A glutamate in a loop near the C terminus of the target, an antibiotic biosynthesis monooxygenase from Enterobacterales, is contacted by all three CDRs of the starting nanobody. Every structure and binding outcome described here is computed rather than measured.

Target sequence: MALWQATFIFEKREYDDEFYALNKQIEQATLQSTGYLGMDSFRSADGKRLINNYYWSEREGMDASINDAHHLQAKQKSTQWIAGYQVIIAQIESTHNHQLEHPLQSFSHR

Starting nanobody: QVQLVEYGGGSVQAGGYLRLSCVASGSISSFNSVGWYRQAPGKERELVASIMINGAILYADSVKGRFTISRDNAKNTVYLQMNSLKPEDTAVYYCAALRFGFEAKRYWGQGTQVTVSS

Numbering is sequential along each chain, not by an antibody scheme. The glutamate is target Glu101, whose loop lies against CDR2, while CDR3 reaches aromatic residues on the target's strands and helix. Each mutant is compared with the template, the best design up to that point.

## Phe100 to Lys

Changing Phe100 to Lys in CDR3 is predicted to destabilize the complex. The phenyl ring lies against target Glu27, Thr30, Leu31, Tyr36, Met39 and Tyr54, a largely nonpolar patch that may accommodate a charge poorly. The mutant cannot be placed reliably, so its contacts are unknown, and Phe stays.

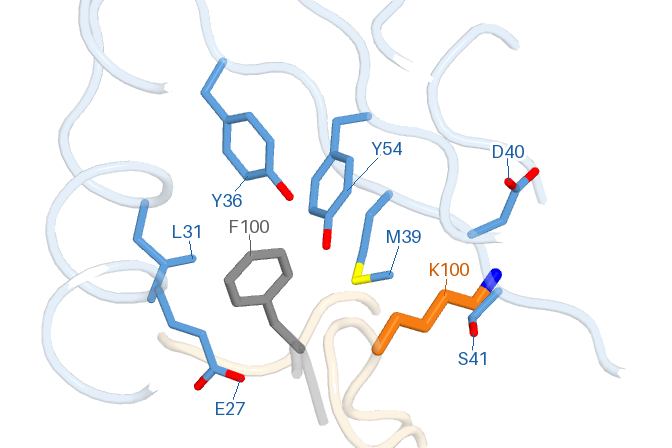
Phe100 to Lys, overlaid on the template's pose, with the old side chain gray, the new one orange and target residues including Leu31, Tyr36 and Met39 blue. Dashes in these pictures mark polar contacts in a single prediction; the text goes by what most predictions agree on, which may be fewer bonds.

## Leu58 to Tyr

Changing Leu58 to Tyr in CDR2 is predicted to stabilize the complex. Leu touches target Gln99, Leu100 and Glu101, and Tyr keeps the latter two. Target Glu101 also gains a contact with binder Leu47 and loses a hydrogen bond to binder Ser33. The broad ring may cover this loop better, and the mutant becomes the template.

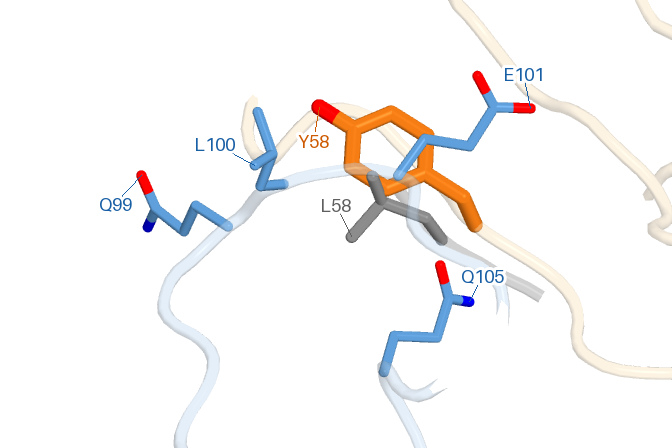
Leu58 to Tyr beside target Gln99, Leu100, Glu101 and Gln105.

## Ile57 to Tyr and Tyr58 to Asp

Together, Ile57 to Tyr and Tyr58 to Asp are predicted to destabilize the complex severely, and neither is kept. In the template, the Ile57 backbone hydrogen-bonds to target Gln105, and Tyr58 covers target Leu100 and Glu101. The mutant has no dependable modelled position. Asp might repel Glu101, but the two substitutions' effects cannot be separated.

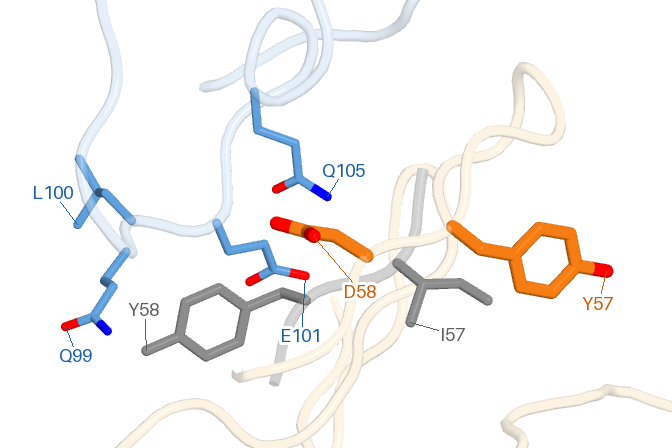
Ile57 to Tyr and Tyr58 to Asp, with target Gln99, Leu100, Glu101 and Gln105.

## Arg99 to Lys

Predicted stability is essentially unchanged by Arg99 to Lys in CDR3. Arg forms a salt bridge with target Glu27, whereas Lys finds no lasting partner, which suggests that the bridge contributes little. The template retains Arg.

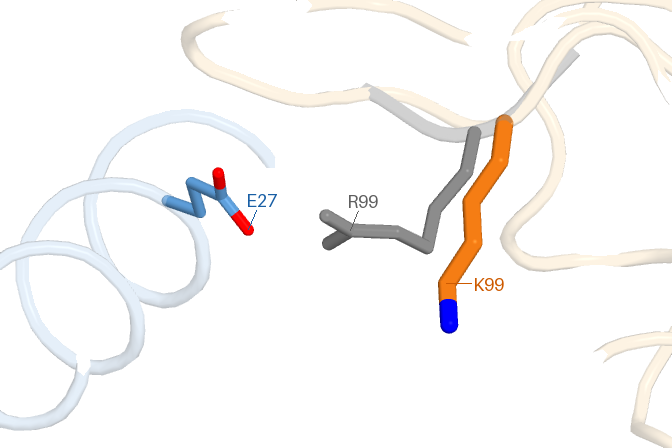
Arg99 to Lys near target Glu27.

## Tyr58 to Ser

The Tyr58 to Ser substitution is predicted to destabilize the complex. Ser touches target Gln105 instead of Leu100 and Glu101. Binder Ser33 and Tyr37 replace Ser50 as hydrogen-bond partners of target Glu101, and binder Asn54 loses both bonds to the target backbone. Removing the ring appears to unsettle CDR2 more widely, and Tyr stays.

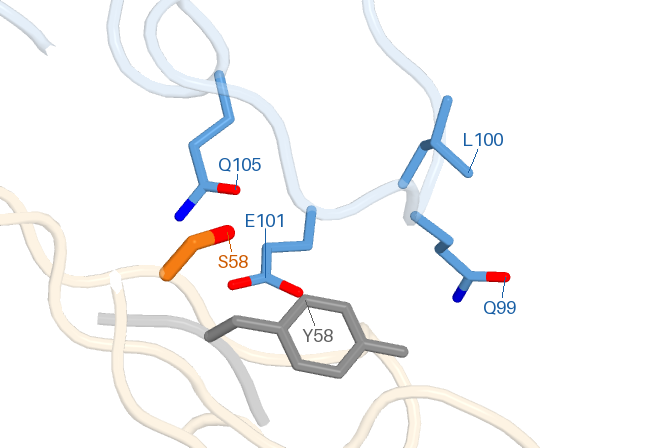
Tyr58 to Ser with target Gln99, Leu100, Glu101 and Gln105.

## Phe100 to Pro

In CDR3, Phe100 to Pro is predicted to stabilize the complex. Of the broad patch under the phenyl ring, Pro reaches only target Met39, so contacts do not explain the gain. Proline restricts the backbone and may hold CDR3 in a suitable shape. It joins Tyr58 in the template.

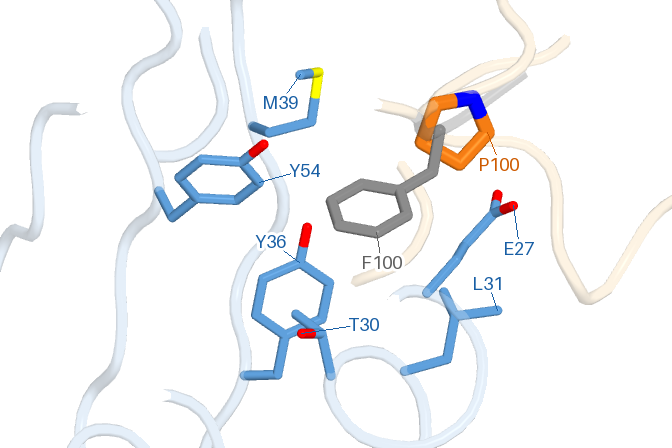
Phe100 to Pro among target Glu27, Thr30, Leu31, Tyr36, Met39 and Tyr54.

## Asn54 to Val

A large destabilization is predicted for Asn54 to Val in CDR2. The Asn amide hydrogen-bonds to the backbone of target Leu37 and Pro103, linking two separate segments. Val still rests against Leu37, but its side chain can form neither bond, which probably accounts for the loss. Binder Lys64 also loses its bond to target Gln99. Asn is retained.

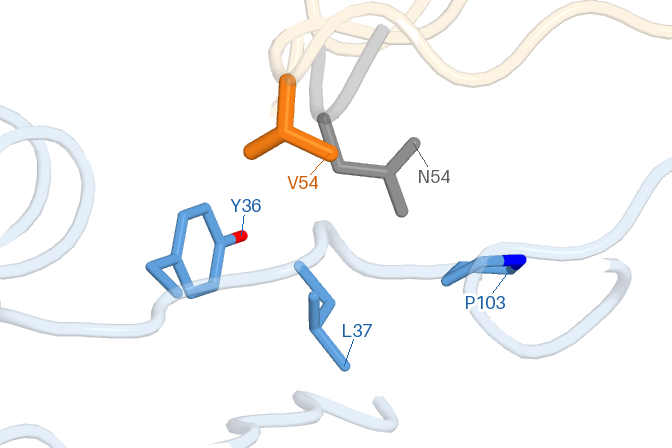
Asn54 to Val beside target Tyr36, Leu37 and Pro103.

## Glu103 to Tyr

Glu103 to Tyr, in CDR3, is predicted to destabilize the complex and is not kept. Glu forms a salt bridge with target Arg43, hydrogen-bonds to Tyr15 and touches Leu50. Tyr instead lies against target Tyr15, Phe19 and Tyr20, with its backbone bonded to Asn23, while binder Phe102 loses contact with target Phe8. The new aromatic contacts apparently do not make up for the carboxylate's polar pairings.

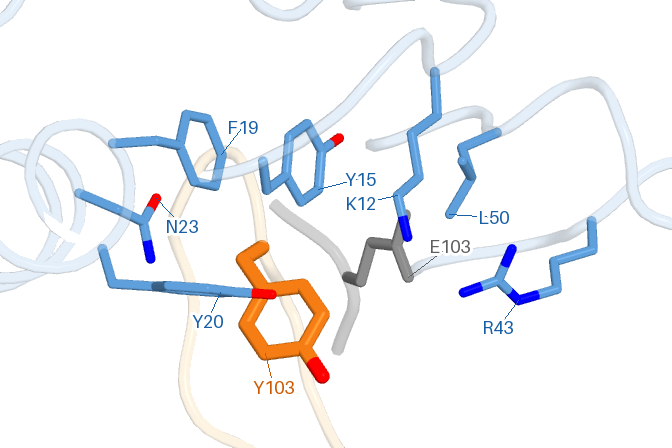
Glu103 to Tyr with target Tyr15, Phe19, Tyr20, Asn23, Arg43 and Leu50.

## Asn54 to Asp

Changing Asn54 to Asp is predicted to destabilize the complex strongly. Like Val, Asp keeps the contact with target Leu37 but loses the hydrogen bonds to the Leu37 and Pro103 backbone. Asp has nearly the shape of Asn yet lacks its NH2 group, so the position most likely needs a hydrogen-bond donor. Asn stays.

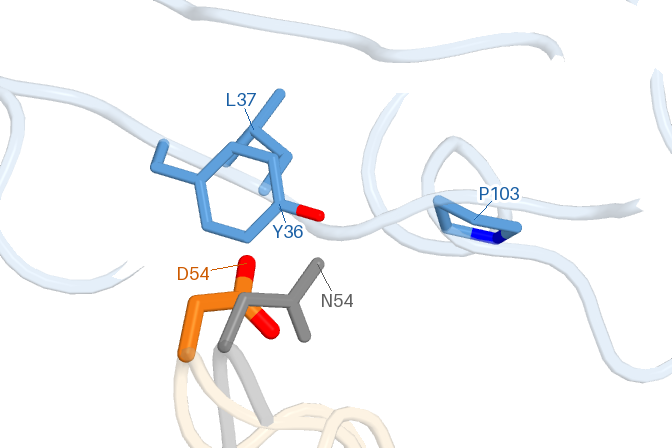
Asn54 to Asp beside target Tyr36, Leu37 and Pro103.

## Met52 to Arg

With Met52 to Arg in CDR2, the complex is predicted to be less stable. Met rests on target Glu101 and Pro103. Arg forms salt bridges with target Asp40 and Glu101, bonds to the Met39 backbone and touches His102 and Pro103. However, binder Tyr58 and Lys64 lose contact with target Gln99. That loss, or the cost of burying a charge, may outweigh the new pairings. Met remains.

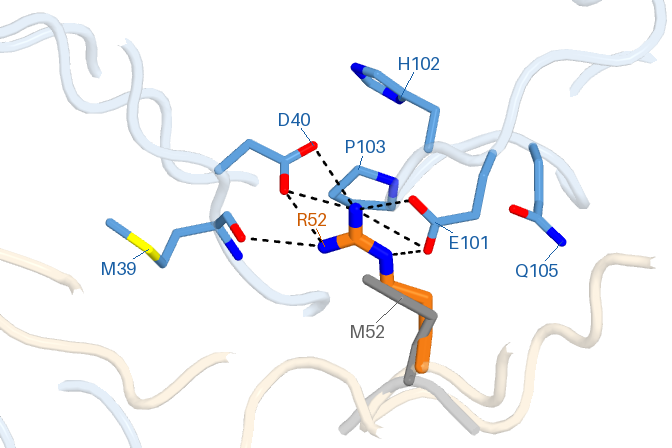
Met52 to Arg among target Met39, Asp40, Glu101, His102 and Pro103.

## Ile53 to Val

Ile53 to Val in CDR2 is predicted to be about neutral. Both side chains only graze target Leu31, Tyr36, Leu37 and Gly38, so one carbon fewer presumably matters little. The template keeps Ile.

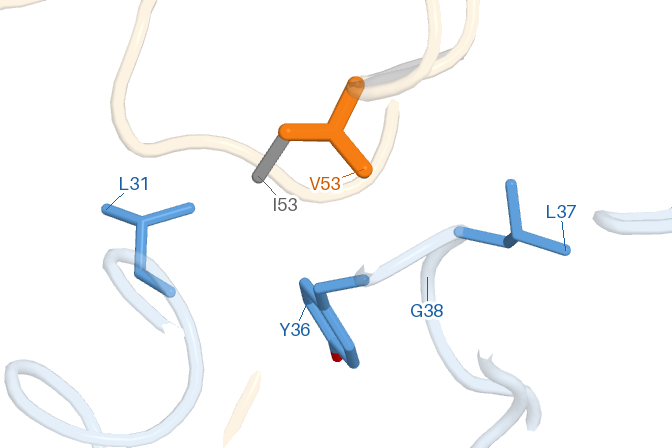
Ile53 to Val near target Leu31, Tyr36, Leu37 and Gly38.

## Ser30 to Tyr

In CDR1, Ser30 to Tyr leaves predicted stability much as it is. Ser scarcely reaches target Leu31, whereas Tyr settles against it. This contact seems too peripheral to matter, and Ser stays.

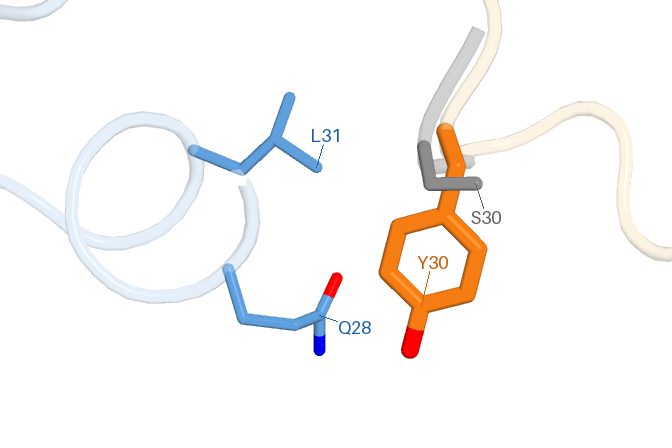
Ser30 to Tyr near target Gln28 and Leu31.

## Tyr58 to Ser on the Pro100 template

Repeated with binder Pro100 present, Tyr58 to Ser is predicted to destabilize the complex greatly. Here Tyr spans target Gln99, Leu100 and Glu101, while Ser again touches only Gln105. Binder Ser33 and Tyr37 once more replace Ser50 at target Glu101, and the binder's Ile57 backbone loses its bond to target Gln105. The ring, which stays, seems to keep CDR2 aligned on the target loop.

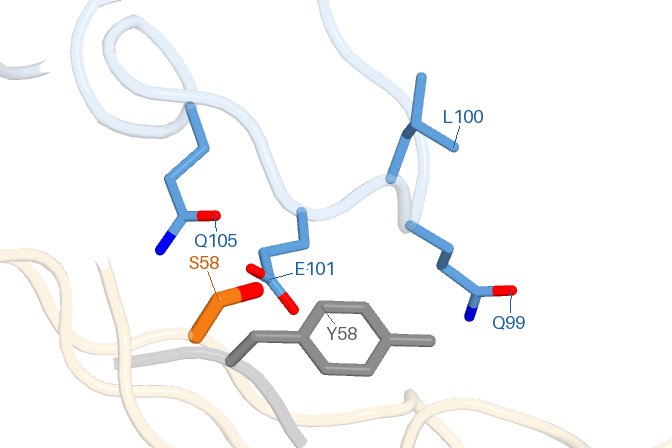
Tyr58 to Ser alongside target Gln99, Leu100, Glu101 and Gln105.

## Tyr58 to Asn

For Tyr58 to Asn, the prediction is a large destabilization. Asn touches target Glu101 and hydrogen-bonds to Gln105, but no longer covers Gln99 or Leu100. Binder Leu47, Ile57 and Lys64 also lose contacts. A small polar side chain appears unable to replace the ring's surface, and the template is unchanged.

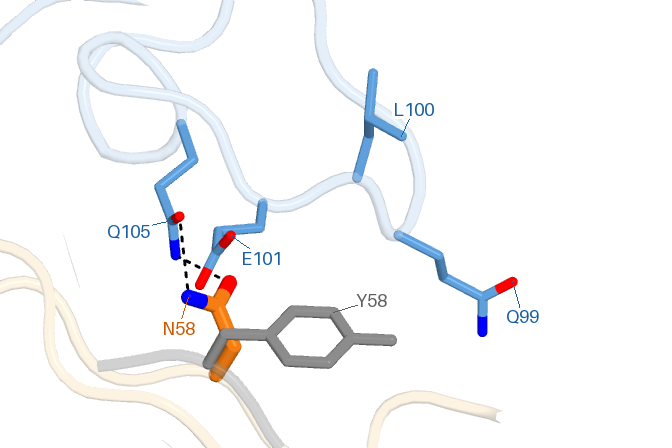
Tyr58 to Asn with target Gln99, Leu100, Glu101 and Gln105.

## Pro100 to Leu

Pro100 to Leu is predicted to destabilize the complex sharply. Pro touches only target Met39, and Leu adds Asp40 and Ser41. However, binder Asn32 loses its hold on target Met39, and the backbone bond to target Asn52 passes from binder Phe102 to Gly101. Taken with Phe and Lys, this suggests that loop shape matters more here than side-chain reach. Pro is retained.

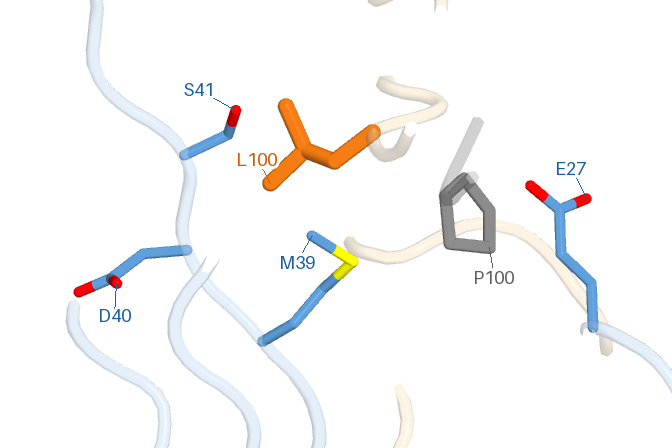
Pro100 to Leu beside target Glu27, Met39, Asp40 and Ser41.

## Phe102 to Ile and Ala104 to Pro

Together, Phe102 to Ile and Ala104 to Pro in CDR3 are predicted to stabilize the complex, and both enter the template. Ile keeps the contacts with target Phe8, Phe10, Phe19 and Asn23 and the backbone bond to target Asn52, giving up Ile82. Pro touches target Met39, as Ala does, and adds Ser41. A better nonpolar fit or a stiffer loop could be responsible, but neither substitution is tested alone.

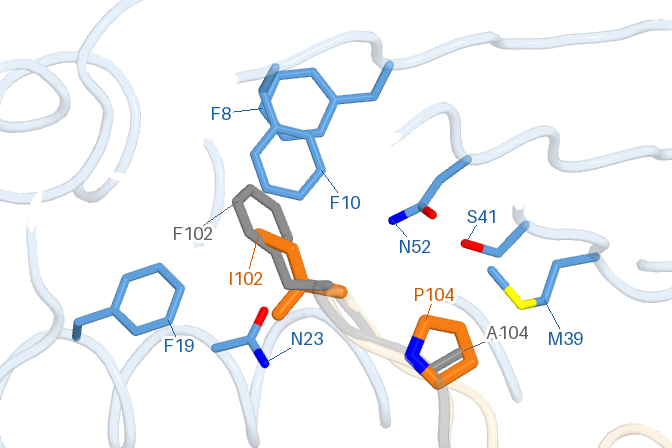
Phe102 to Ile and Ala104 to Pro, with target Phe8, Phe10, Phe19, Met39 and Ser41.

## Ser50 to Tyr

In CDR2, Ser50 to Tyr is predicted to destabilize the complex. Ser hydrogen-bonds to target Glu101, whereas Tyr leans on it and bonds to the target's His102 backbone. Binder Met52 loses contact with target Glu101, and binder Asn54 loses both hydrogen bonds. The bulkier side chain probably displaces its neighbors, and Ser stays.

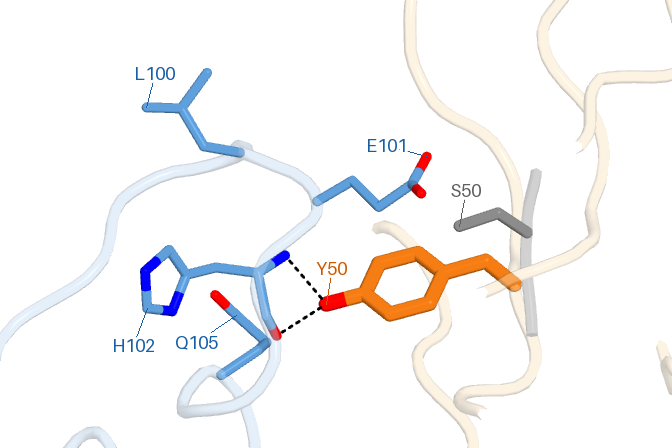
Ser50 to Tyr near target Leu100, Glu101, His102 and Gln105.

## Final design and what the predictions favor

The best design combines Leu58 to Tyr, Phe100 to Pro, Phe102 to Ile and Ala104 to Pro. Its complex is predicted to be far more stable than the starting one, and its interface is modelled with confidence.

Final sequence: QVQLVEYGGGSVQAGGYLRLSCVASGSISSFNSVGWYRQAPGKERELVASIMINGAIYYADSVKGRFTISRDNAKNTVYLQMNSLKPEDTAVYYCAALRPGIEPKRYWGQGTQVTVSS

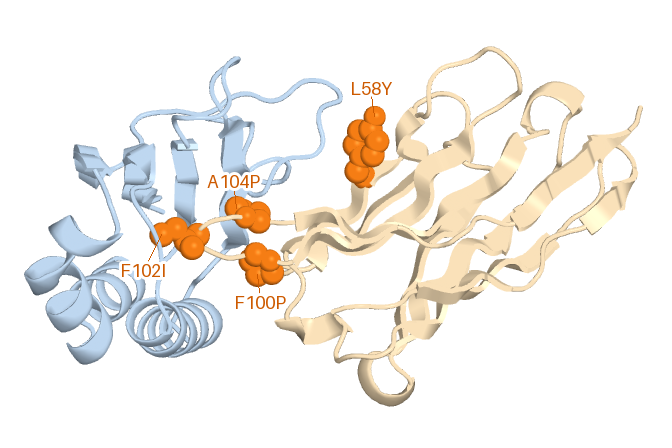
The final complex, with the target pale blue, the binder pale orange and side chains that differ from the start as orange spheres.

In CDR2, the predictions favor a broad aromatic side chain at 58 over target Gln99 to Glu101, and an amide at 54 that bonds to the backbone of target Leu37 and Pro103. Beside target Glu101, they prefer the binder's small Ser50 to Tyr and its uncharged Met52 to Arg.

In CDR3, they favor Pro100 against target Met39, and a carboxylate at 103 facing target Arg43 and Tyr15. Binder Ile102, set among the target's phenylalanines, and binder Pro104 are supported only as a pair.

The substitutions tried at binder positions 30, 53 and 99 make little predicted difference. The predictions argue against small polar residues at 58, loss of the donor at 54, Lys or Leu at 100, and larger side chains at 50, 52 or 103 that gain contacts at the expense of existing ones.